# Tuning a nanobody against Atc_2609

The target is the UPF0235 protein Atc_2609 from Acidithiobacillus, or possibly one domain of it: MQTPWRPSGSAAGTLTVQVQPGARDDCVVGYHGDALKIRLRARAVDGAANAALLSFLARRLDLGPGQVVLRHGTHSRRKVLVLSELCSHQRQLLDLLLSQSAPVEPHDHRHRPKP

The starting binder is a nanobody: QVKLEESGGGLVQAGGSLRLSCAASGSTSRILIIGWFRQAPGKEREFVADILWDDGDPYYADSVKGRFTIYRDNYKNTVYLQMNSLKPEDTAVYYCNAQRLGTGEKYWGQGTQVTVSS

Predicted structure:
């Protein structure tokens, strides 16, 4: 039942992530329990990996400076981020990312979305 | 800018309680996260607890869970750290820290000493 995103009002909230460092590409993999699993090229979960994570999410969600910050998990693969001052466009990108990353039903063609 | 002033430190026996206060002034509507770090002599500064300014969502370090409570006064720009069941290893200078919305800029208080005697 728990999701990676916990809203705090209409324009903010916390996002829990599980970081996998040392990957070939930066990408969102899916869920890992109540966390969004993200692979990063950065080789450690230190300051450089933290900066890479924030930059990756800022690019993916069209965030400006300071709209995503690390709240907890500086030296941990499990990190809690705060997103703030989200406009409706940025919130739509977040909702899309969360829905696309959620576990999918196997091969159910009856529920395929149409353009 | 944001100015942070800590108070409430002191000497207490093990098992006792103290309440720290952090009064924020200035551009306080721009605070995103506010909380407490501590530093014992010869050790690195460590996280204790914080709270999201707007909705009061708290987060605690494992070493203080169940003993410390962080909360905000809705009518004052003040954050409190209620410290119960204090142990000698809680002895440290406690620093208030705030992180600004929009820029991510961090502000620090001057610190307040907490000493727990056995």
């Amino acid at each position: 039942m728990q999701t990676p995103w916990r809203p705090s009002g209409s324009a903010a909230g916390t996002l829990t992530v599980q970081v996998q460092p040392g990957a070939r590409d930066d990408c969102v993999v899916g869920y890992h329990g109540d966390a969004l699993k993200i692979r990063l090229r950065a080789r450690a979960v230190d300051g450089a990996a933290n900066a890479a994570l924030l930059s990756f999410l800022a690019r993916r969600l069209d965030l400006g400076p300071g709209q995503v910050v690390l709240r907890h998990g500086t030296h941990s693969r499990r990190k809690v981020l705060v997103l703030s001052e989200l406009c409706s466009h940025q919130r739509q990108l977040l909702d899309l990312l969360l829905s696309q990353s959620a576990p999918v039903e196997p091969h159910d063609h009856r529920h395929r979305p149409k353009p | 800018q944001v100015k942070l002033e800590e108070s409430g430190g002191g000497l207490v026996q093990a098992g006792g309680s103290l309440r720290l206060s952090c009064a924020a002034s200035g551009s306080t509507s721009r605070i995103l996260i506010i909380g407490w770090f501590r530093q014992a002599p010869g050790k690195e500064r460590e996280f204790v607890a914080d709270i999201l300014w707007d909705d009061g969502d708290p987060y605690y370090a494992d070493s203080v869970k169940g003993r410390f409570t962080i909360y905000r006064d809705n009518y004052k720009n003040t954050v409190y750290l209620q410290m119960n069941s204090l142990k000698p290893e809680d002895t440290a200078v406690y620093y208030c820290n705030a992180q600004r919305l929009g820029t991510g800029e961090k502000y620090w208080g001057q610190g307040t000493q907490v000493t727990v005697s056995s």

Numbering runs sequentially along each chain and follows no antibody scheme. Every structure and binding effect here is computed, and none is measured.

The site includes the target's strand residues Arg6, Val69, Arg71, His72 and Val82, and loop residues Ser8, Pro65, Gly66, Gln67 and Glu85. At the start, the binder's CDR2 and framework Phe47 meet the area around target Arg71 and His72. CDR1 reaches target Arg71, Val82 and Glu85, while CDR3 lies against target Val69 and Glu85. Each variant carries substitutions in the incumbent, the best binder so far, and is compared with it.

## 1. How does I33R/Y59F fare?

Computed binding goes down, and the starting design stays. CDR1's Ile33 packs against target Arg71, and CDR2's Tyr59 against target His72, but the variant has no reliable pose. Placing arginine beside arginine may cause repulsion, though the lost tyrosine hydroxyl could also matter.

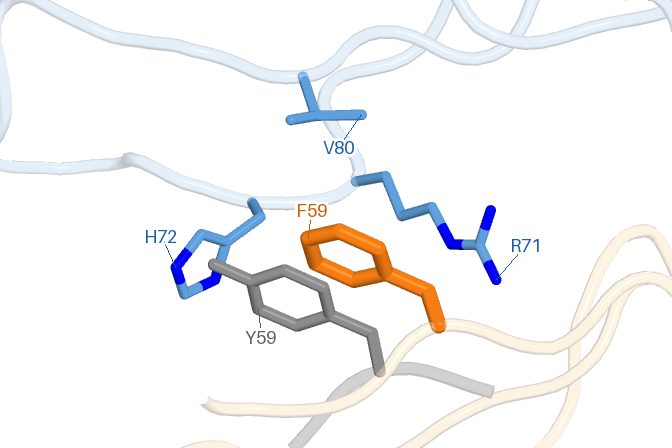
Y59F with target Arg71, His72 and Val80, showing the old side chain in gray, the new in orange and the target in blue. The close-ups each come from a single predicted structure, whose polar contacts are dashed; the text follows the consensus of the predictions, so the two can differ.

## 2. What does L101R/G102W do in CDR3?

Predicted binding is about unchanged, so the incumbent remains. Trp102 rests on target Gly66 and Glu85, which glycine only grazed, and binder Tyr59 gains target Val80. However, Arg101 loses leucine's contact with target Glu85, and binder Arg30 loses its salt bridge there. Gains and losses may cancel.

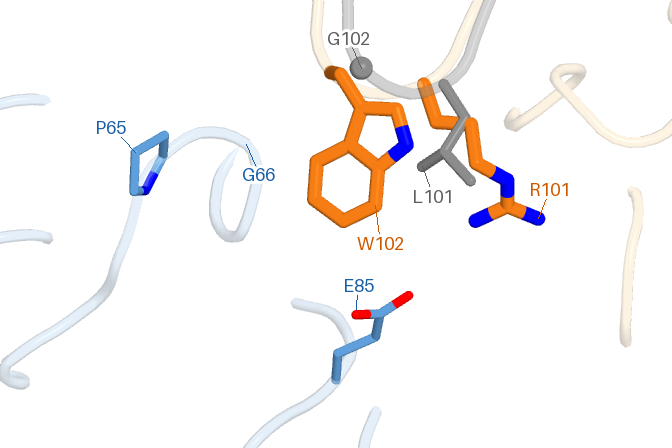
L101R/G102W with target Pro65, Gly66 and Glu85, the old binder overlaid on the new pose.

## 3. What happens with D50L/L52F in CDR2?

The variant is predicted to bind more weakly, and its placement is uncertain. Binder Asp50 forms a salt bridge with target Arg71 and a hydrogen bond with His72, and a leucine side chain can supply neither. Phenylalanine may also crowd target Arg71 where Leu52 fits.

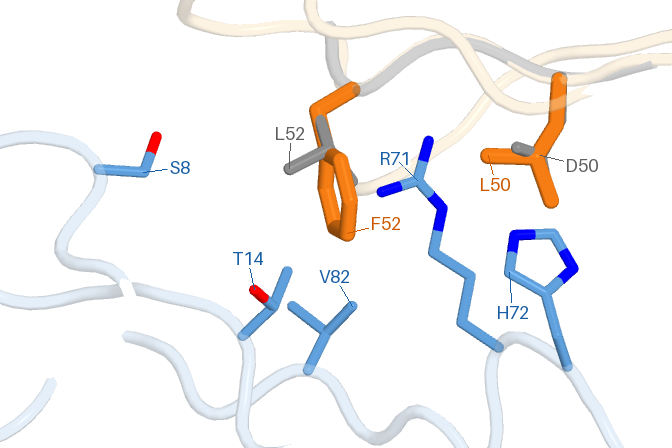
D50L/L52F overlaid on the earlier pose, with target Arg71, His72 and Val82.

## 4. Where does D50Y/P58Y/G102N lead?

Computed binding falls, and no dependable pose emerges. Binder Pro58 and Gly102 make only glancing contacts, so losing Asp50's charge beside target Arg71 is the likeliest cause, although proline and glycine can also shape their loops.

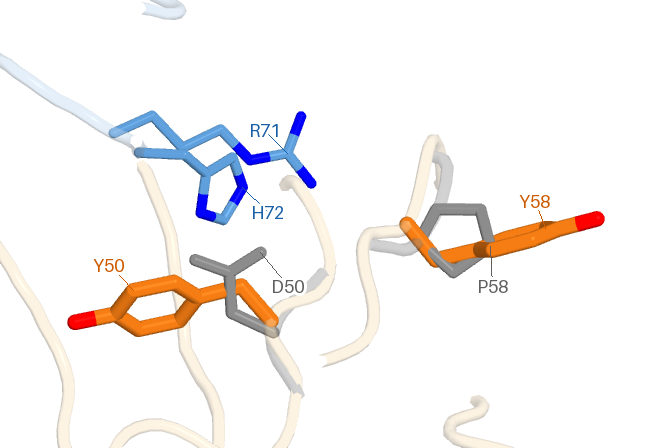
D50Y/P58Y overlaid on the earlier pose, with target Arg71 and His72.

## 5. What is the effect of R30S/D55V/D57L?

Weaker binding is predicted, without a trustworthy pose. The substitutions remove the side chains behind three polar links: Arg30's salt bridge to target Glu85, Asp55's hydrogen bond to target Ser8 and Asp57's salt bridge to target Arg71. Their separate costs are unknown.

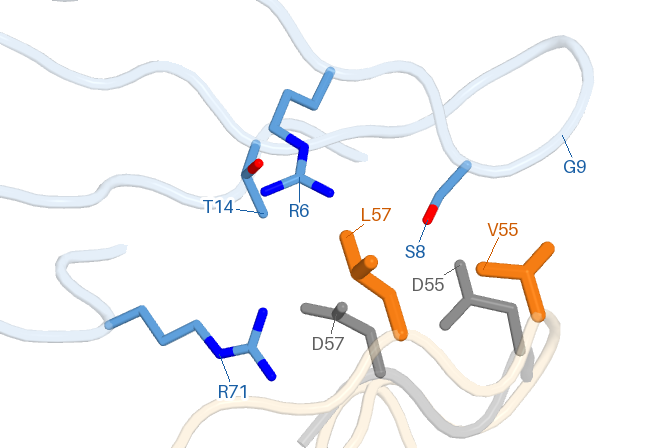
D55V/D57L with target Arg6, Ser8 and Arg71.

## 6. How does D57P/G102D compare?

Computed binding drops, and the pose becomes uncertain. Binder Asp57 holds target Arg71 through both a salt bridge and a backbone hydrogen bond. Proline lacks the charge and constrains the backbone, while Asp102 may be repelled by target Glu85.

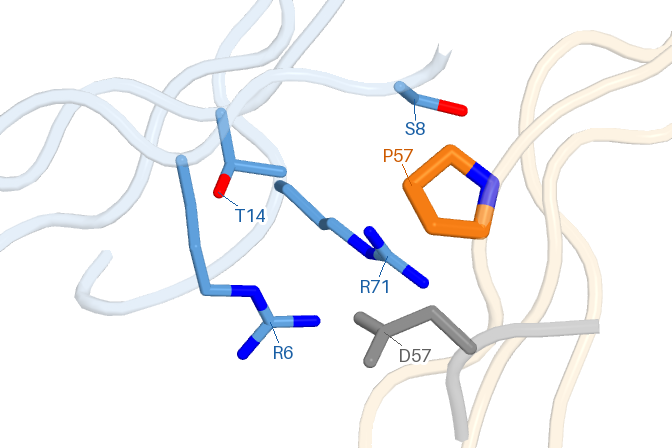
D57P with target Arg6, Ser8 and Arg71.

## 7. What comes of D50E/D57F/L101F?

This variant is also predicted to bind more weakly and cannot be placed reliably. Glu50 keeps the charge facing target Arg71 but is longer, and Phe57 discards its charge altogether. Phe101 adds bulk where leucine meets target Glu85. Any of these could disturb the fit.

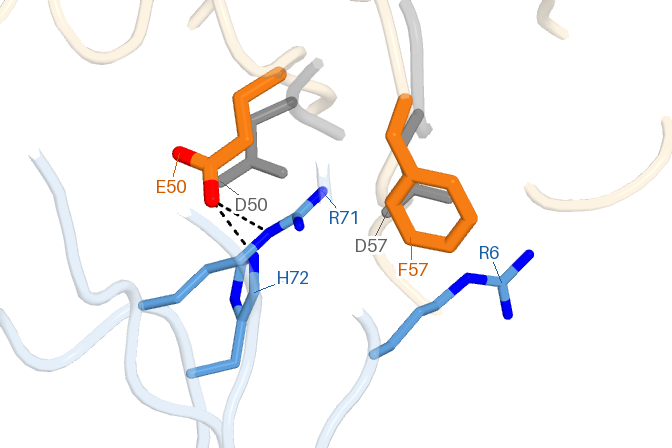
D50E/D57F with target Arg6, Arg71 and His72.

## 8. What does D54I/G102L do?

Computed binding rises sharply, and this variant becomes the incumbent. In CDR2, Asp54 had no stable contact, whereas Ile54 brushes target Ser8. In CDR3, Leu102 packs against target Gln67, where glycine only skimmed nearby residues. Added nonpolar surface plausibly helps, though these modest contacts do not fully explain so large a gain.

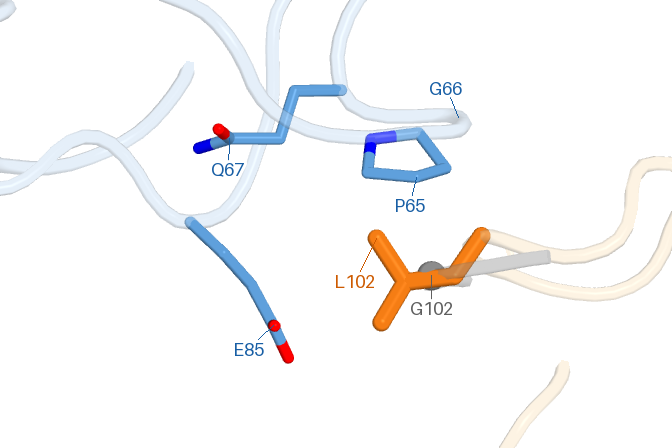
G102L with target Pro65, Gly66, Gln67 and Glu85.

## 9. How does I54D/Q99L/L102G fare?

It is predicted to bind much more weakly. In CDR3, Leu99 sits more closely against target Val69 than glutamine does. But the two reversions give up the contacts with target Ser8 and Gln67, which apparently outweighs any benefit.

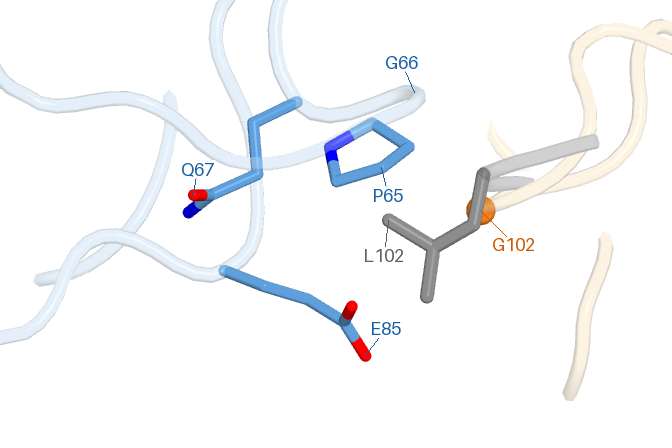
L102G with target Pro65, Gly66, Gln67 and Glu85.

## 10. And what of Q99L/L102G/T103S?

Computed binding goes down. Gly102 loses the packing on target Gln67, Leu99 merely grazes target Val69, and position 103 makes no lasting contact as either residue. The drop is smaller than in variant 9, hinting that the retained Ile54 helps.

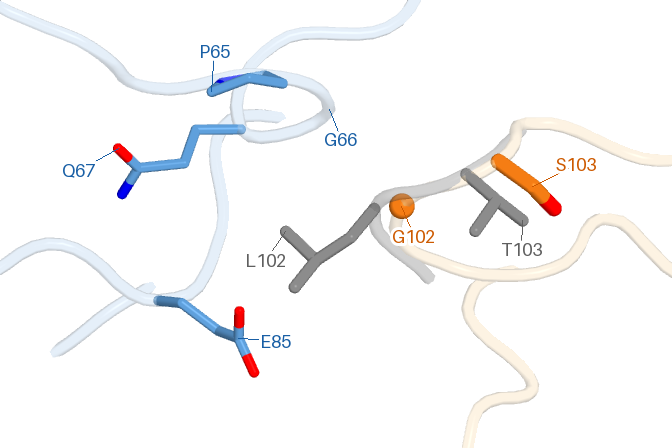
L102G/T103S with target Gly66, Gln67 and Glu85.

## 11. What happens with R30K/Y59R?

Predicted binding falls steeply, leaving no credible pose. Lys30 keeps the charge that pairs with target Glu85, though with shorter reach. Arg59 replaces a ring lying on target His72 with a positive charge near target Arg71, so repulsion is a reasonable suspect.

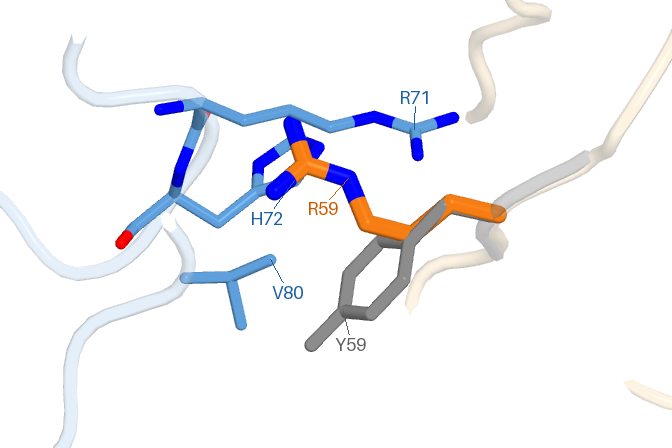
Y59R overlaid on the earlier pose, with target Arg71, His72 and Val80.

## 12. Where does L52E/D57Y/L102Y lead?

Much weaker binding is predicted, and the pose is unresolved. In the incumbent, Asp57 forms salt bridges with both target Arg6 and Arg71, which tyrosine cannot do. Glu52 puts charge where leucine packs on target Arg71 and Val82, and Tyr102 adds bulk by target Gln67.

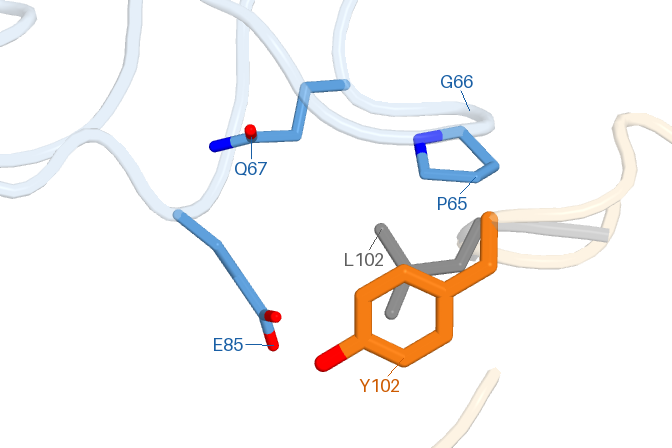
L102Y overlaid on the earlier pose, with target Gly66, Gln67 and Glu85.

## 13. What is the effect of L32F/L101R?

Computed binding drops sharply, with no reliable placement. CDR1's Leu32 nestles against target Val82, and Leu101 against target Glu85. Since variant 2 tolerates Arg101, crowding by Phe32 seems the likelier cause, although the backgrounds differ.

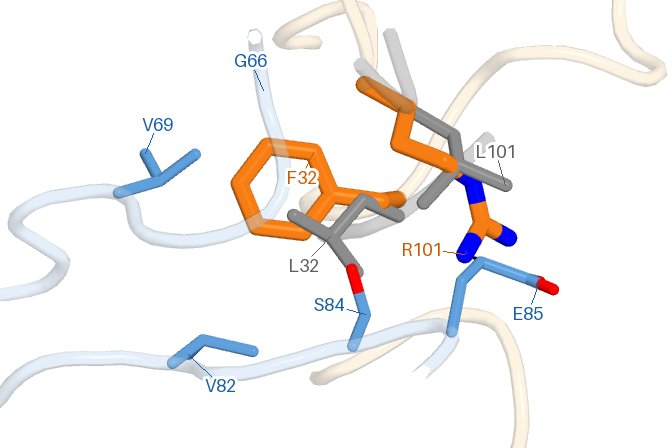
L32F/L101R with target Val69, Val82 and Glu85.

## 14. How does I54D/L101K compare?

The variant is predicted to bind more weakly. Asp54 loses the light touch on target Ser8, and Lys101 only brushes target Glu85. Binder Tyr59 gains target Arg71, but Arg30's salt bridge and Leu102's contact with target Gln67 disappear. A complementary charge nearby does not guarantee a salt bridge.

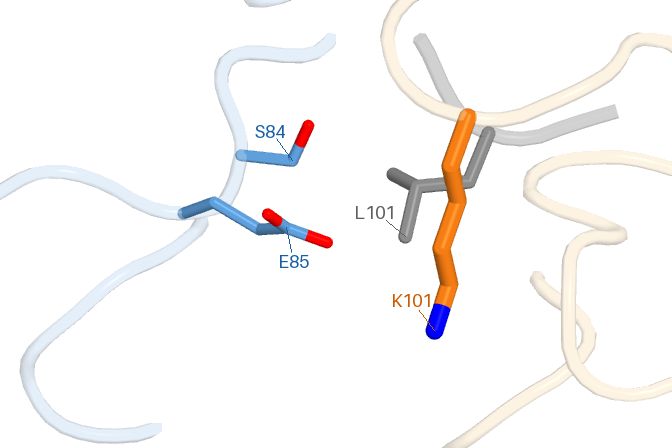
L101K with target Ser84 and Glu85.

## 15. What does I51P/D57I do in CDR2?

Computed binding goes far down, and no convincing pose remains. Ile57 cannot make aspartate's salt bridges to target Arg6 and Arg71. Binder Ile51 hardly contacts target Arg71, but proline there could distort the backbone next to Asp50.

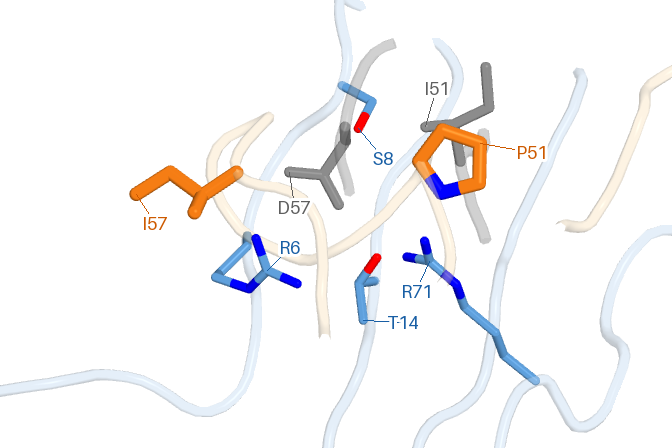
I51P/D57I overlaid on the earlier pose, with target Arg6 and Arg71.

## 16. What comes of L32E/D57E/L101N?

A large fall in binding is predicted, with an uncertain pose. Glu32 brings charge against the nonpolar target Val82, and Asn101 replaces the leucine packed on target Glu85. Glu57 keeps its charge but may be too long for target Arg6 and Arg71, a possibility this combination cannot isolate.

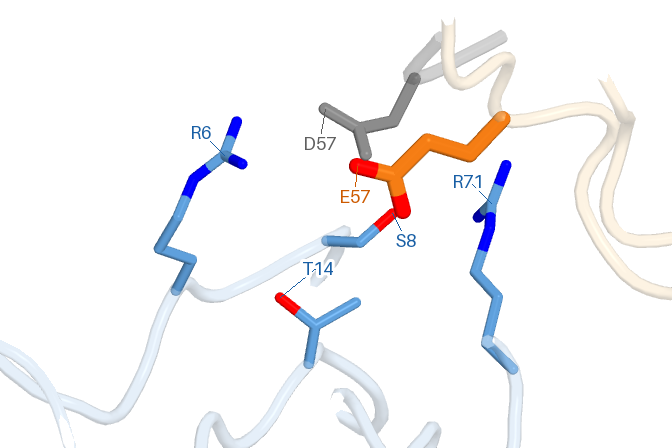
D57E with target Arg6, Ser8 and Arg71.

## 17. How does Y59G/L101K/G104L fare?

It is predicted to bind much more tightly and becomes the incumbent. Lys101 now packs against target Glu85 and forms a salt bridge with it, as binder Arg30 lets go. In CDR3, Leu104 lightly touches target Gly66, Val68 and Val69, where glycine had no stable contact.

Gly59 gives up tyrosine's packing on target His72, yet binder Asp50 now packs against both Arg71 and His72, and binder Ile33 gains target Val82. Binder Leu52 loses target Arg71, and Leu102 loses target Gln67. Removing the ring may let the interface settle differently. Lys101 also appears in variant 14, so context seems important, and no single substitution can take the credit.

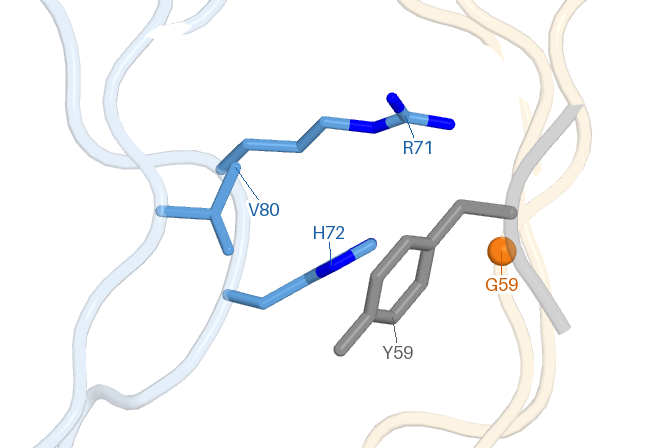
Y59G with target Arg71, His72 and Val80.

## 18. What happens with D50N/I54N?

Computed binding falls a long way, with no dependable pose, and the incumbent stands. Asn50 resembles aspartate in shape but cannot form its salt bridge with target Arg71. Asn54 puts a polar group where isoleucine brushes target Ser8 and Ala12. The lost charge is the stronger suspect, though both could contribute.

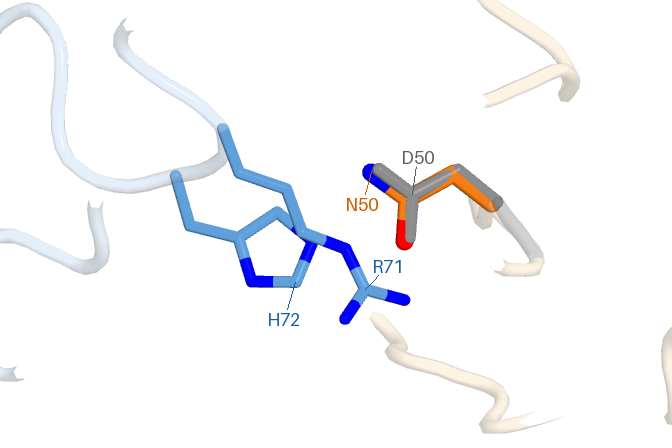
D50N overlaid on the earlier pose, with target Arg71 and His72.

## What this target asks of a binder

The best design is variant 17, which carries D54I/Y59G/L101K/L102 in place of the starting residues (the last being G102L), together with G104L. It has a confidently modelled interface and is predicted to bind much more tightly than the start. Its sequence is: QVKLEESGGGLVQAGGSLRLSCAASGSTSRILIIGWFRQAPGKEREFVADILWIDGDPGYADSVKGRFTIYRDNYKNTVYLQMNSLKPEDTAVYYCNAQRKLTLEKYWGQGTQVTVSS

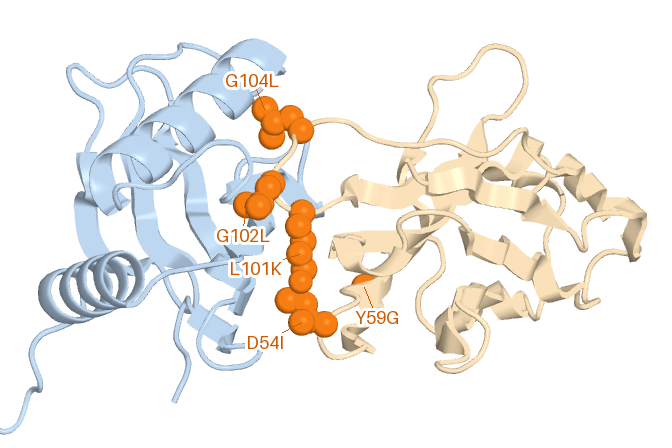
The final complex, with the target in pale blue, the binder in pale orange and side chains that differ from the start as orange spheres.

The predictions favor short acidic side chains in CDR2. Binder Asp50 engages target Arg71 and His72, Asp57 bridges target Arg6 and Arg71, and Asp55 reaches target Arg6 and Ser8. Every variant replacing one of these loses computed binding, even with glutamate, though always alongside other substitutions.

Nonpolar packing surrounds these charges. Binder Leu32, Ile33 and Leu52 cover target Val82, while Phe47 lies on target His72 and Gln99 on target Val69. At target Glu85, the favored design pairs Lys101 with packing by Leu102. Ile54 and Leu104 at the margins, and a small residue at 59, belong to the favored combinations without being established individually.

The predictions argue against removing the aspartates' charges, adding arginine at binder positions 33 or 59 near target Arg71, and putting aromatic or acidic side chains at 32 or 52.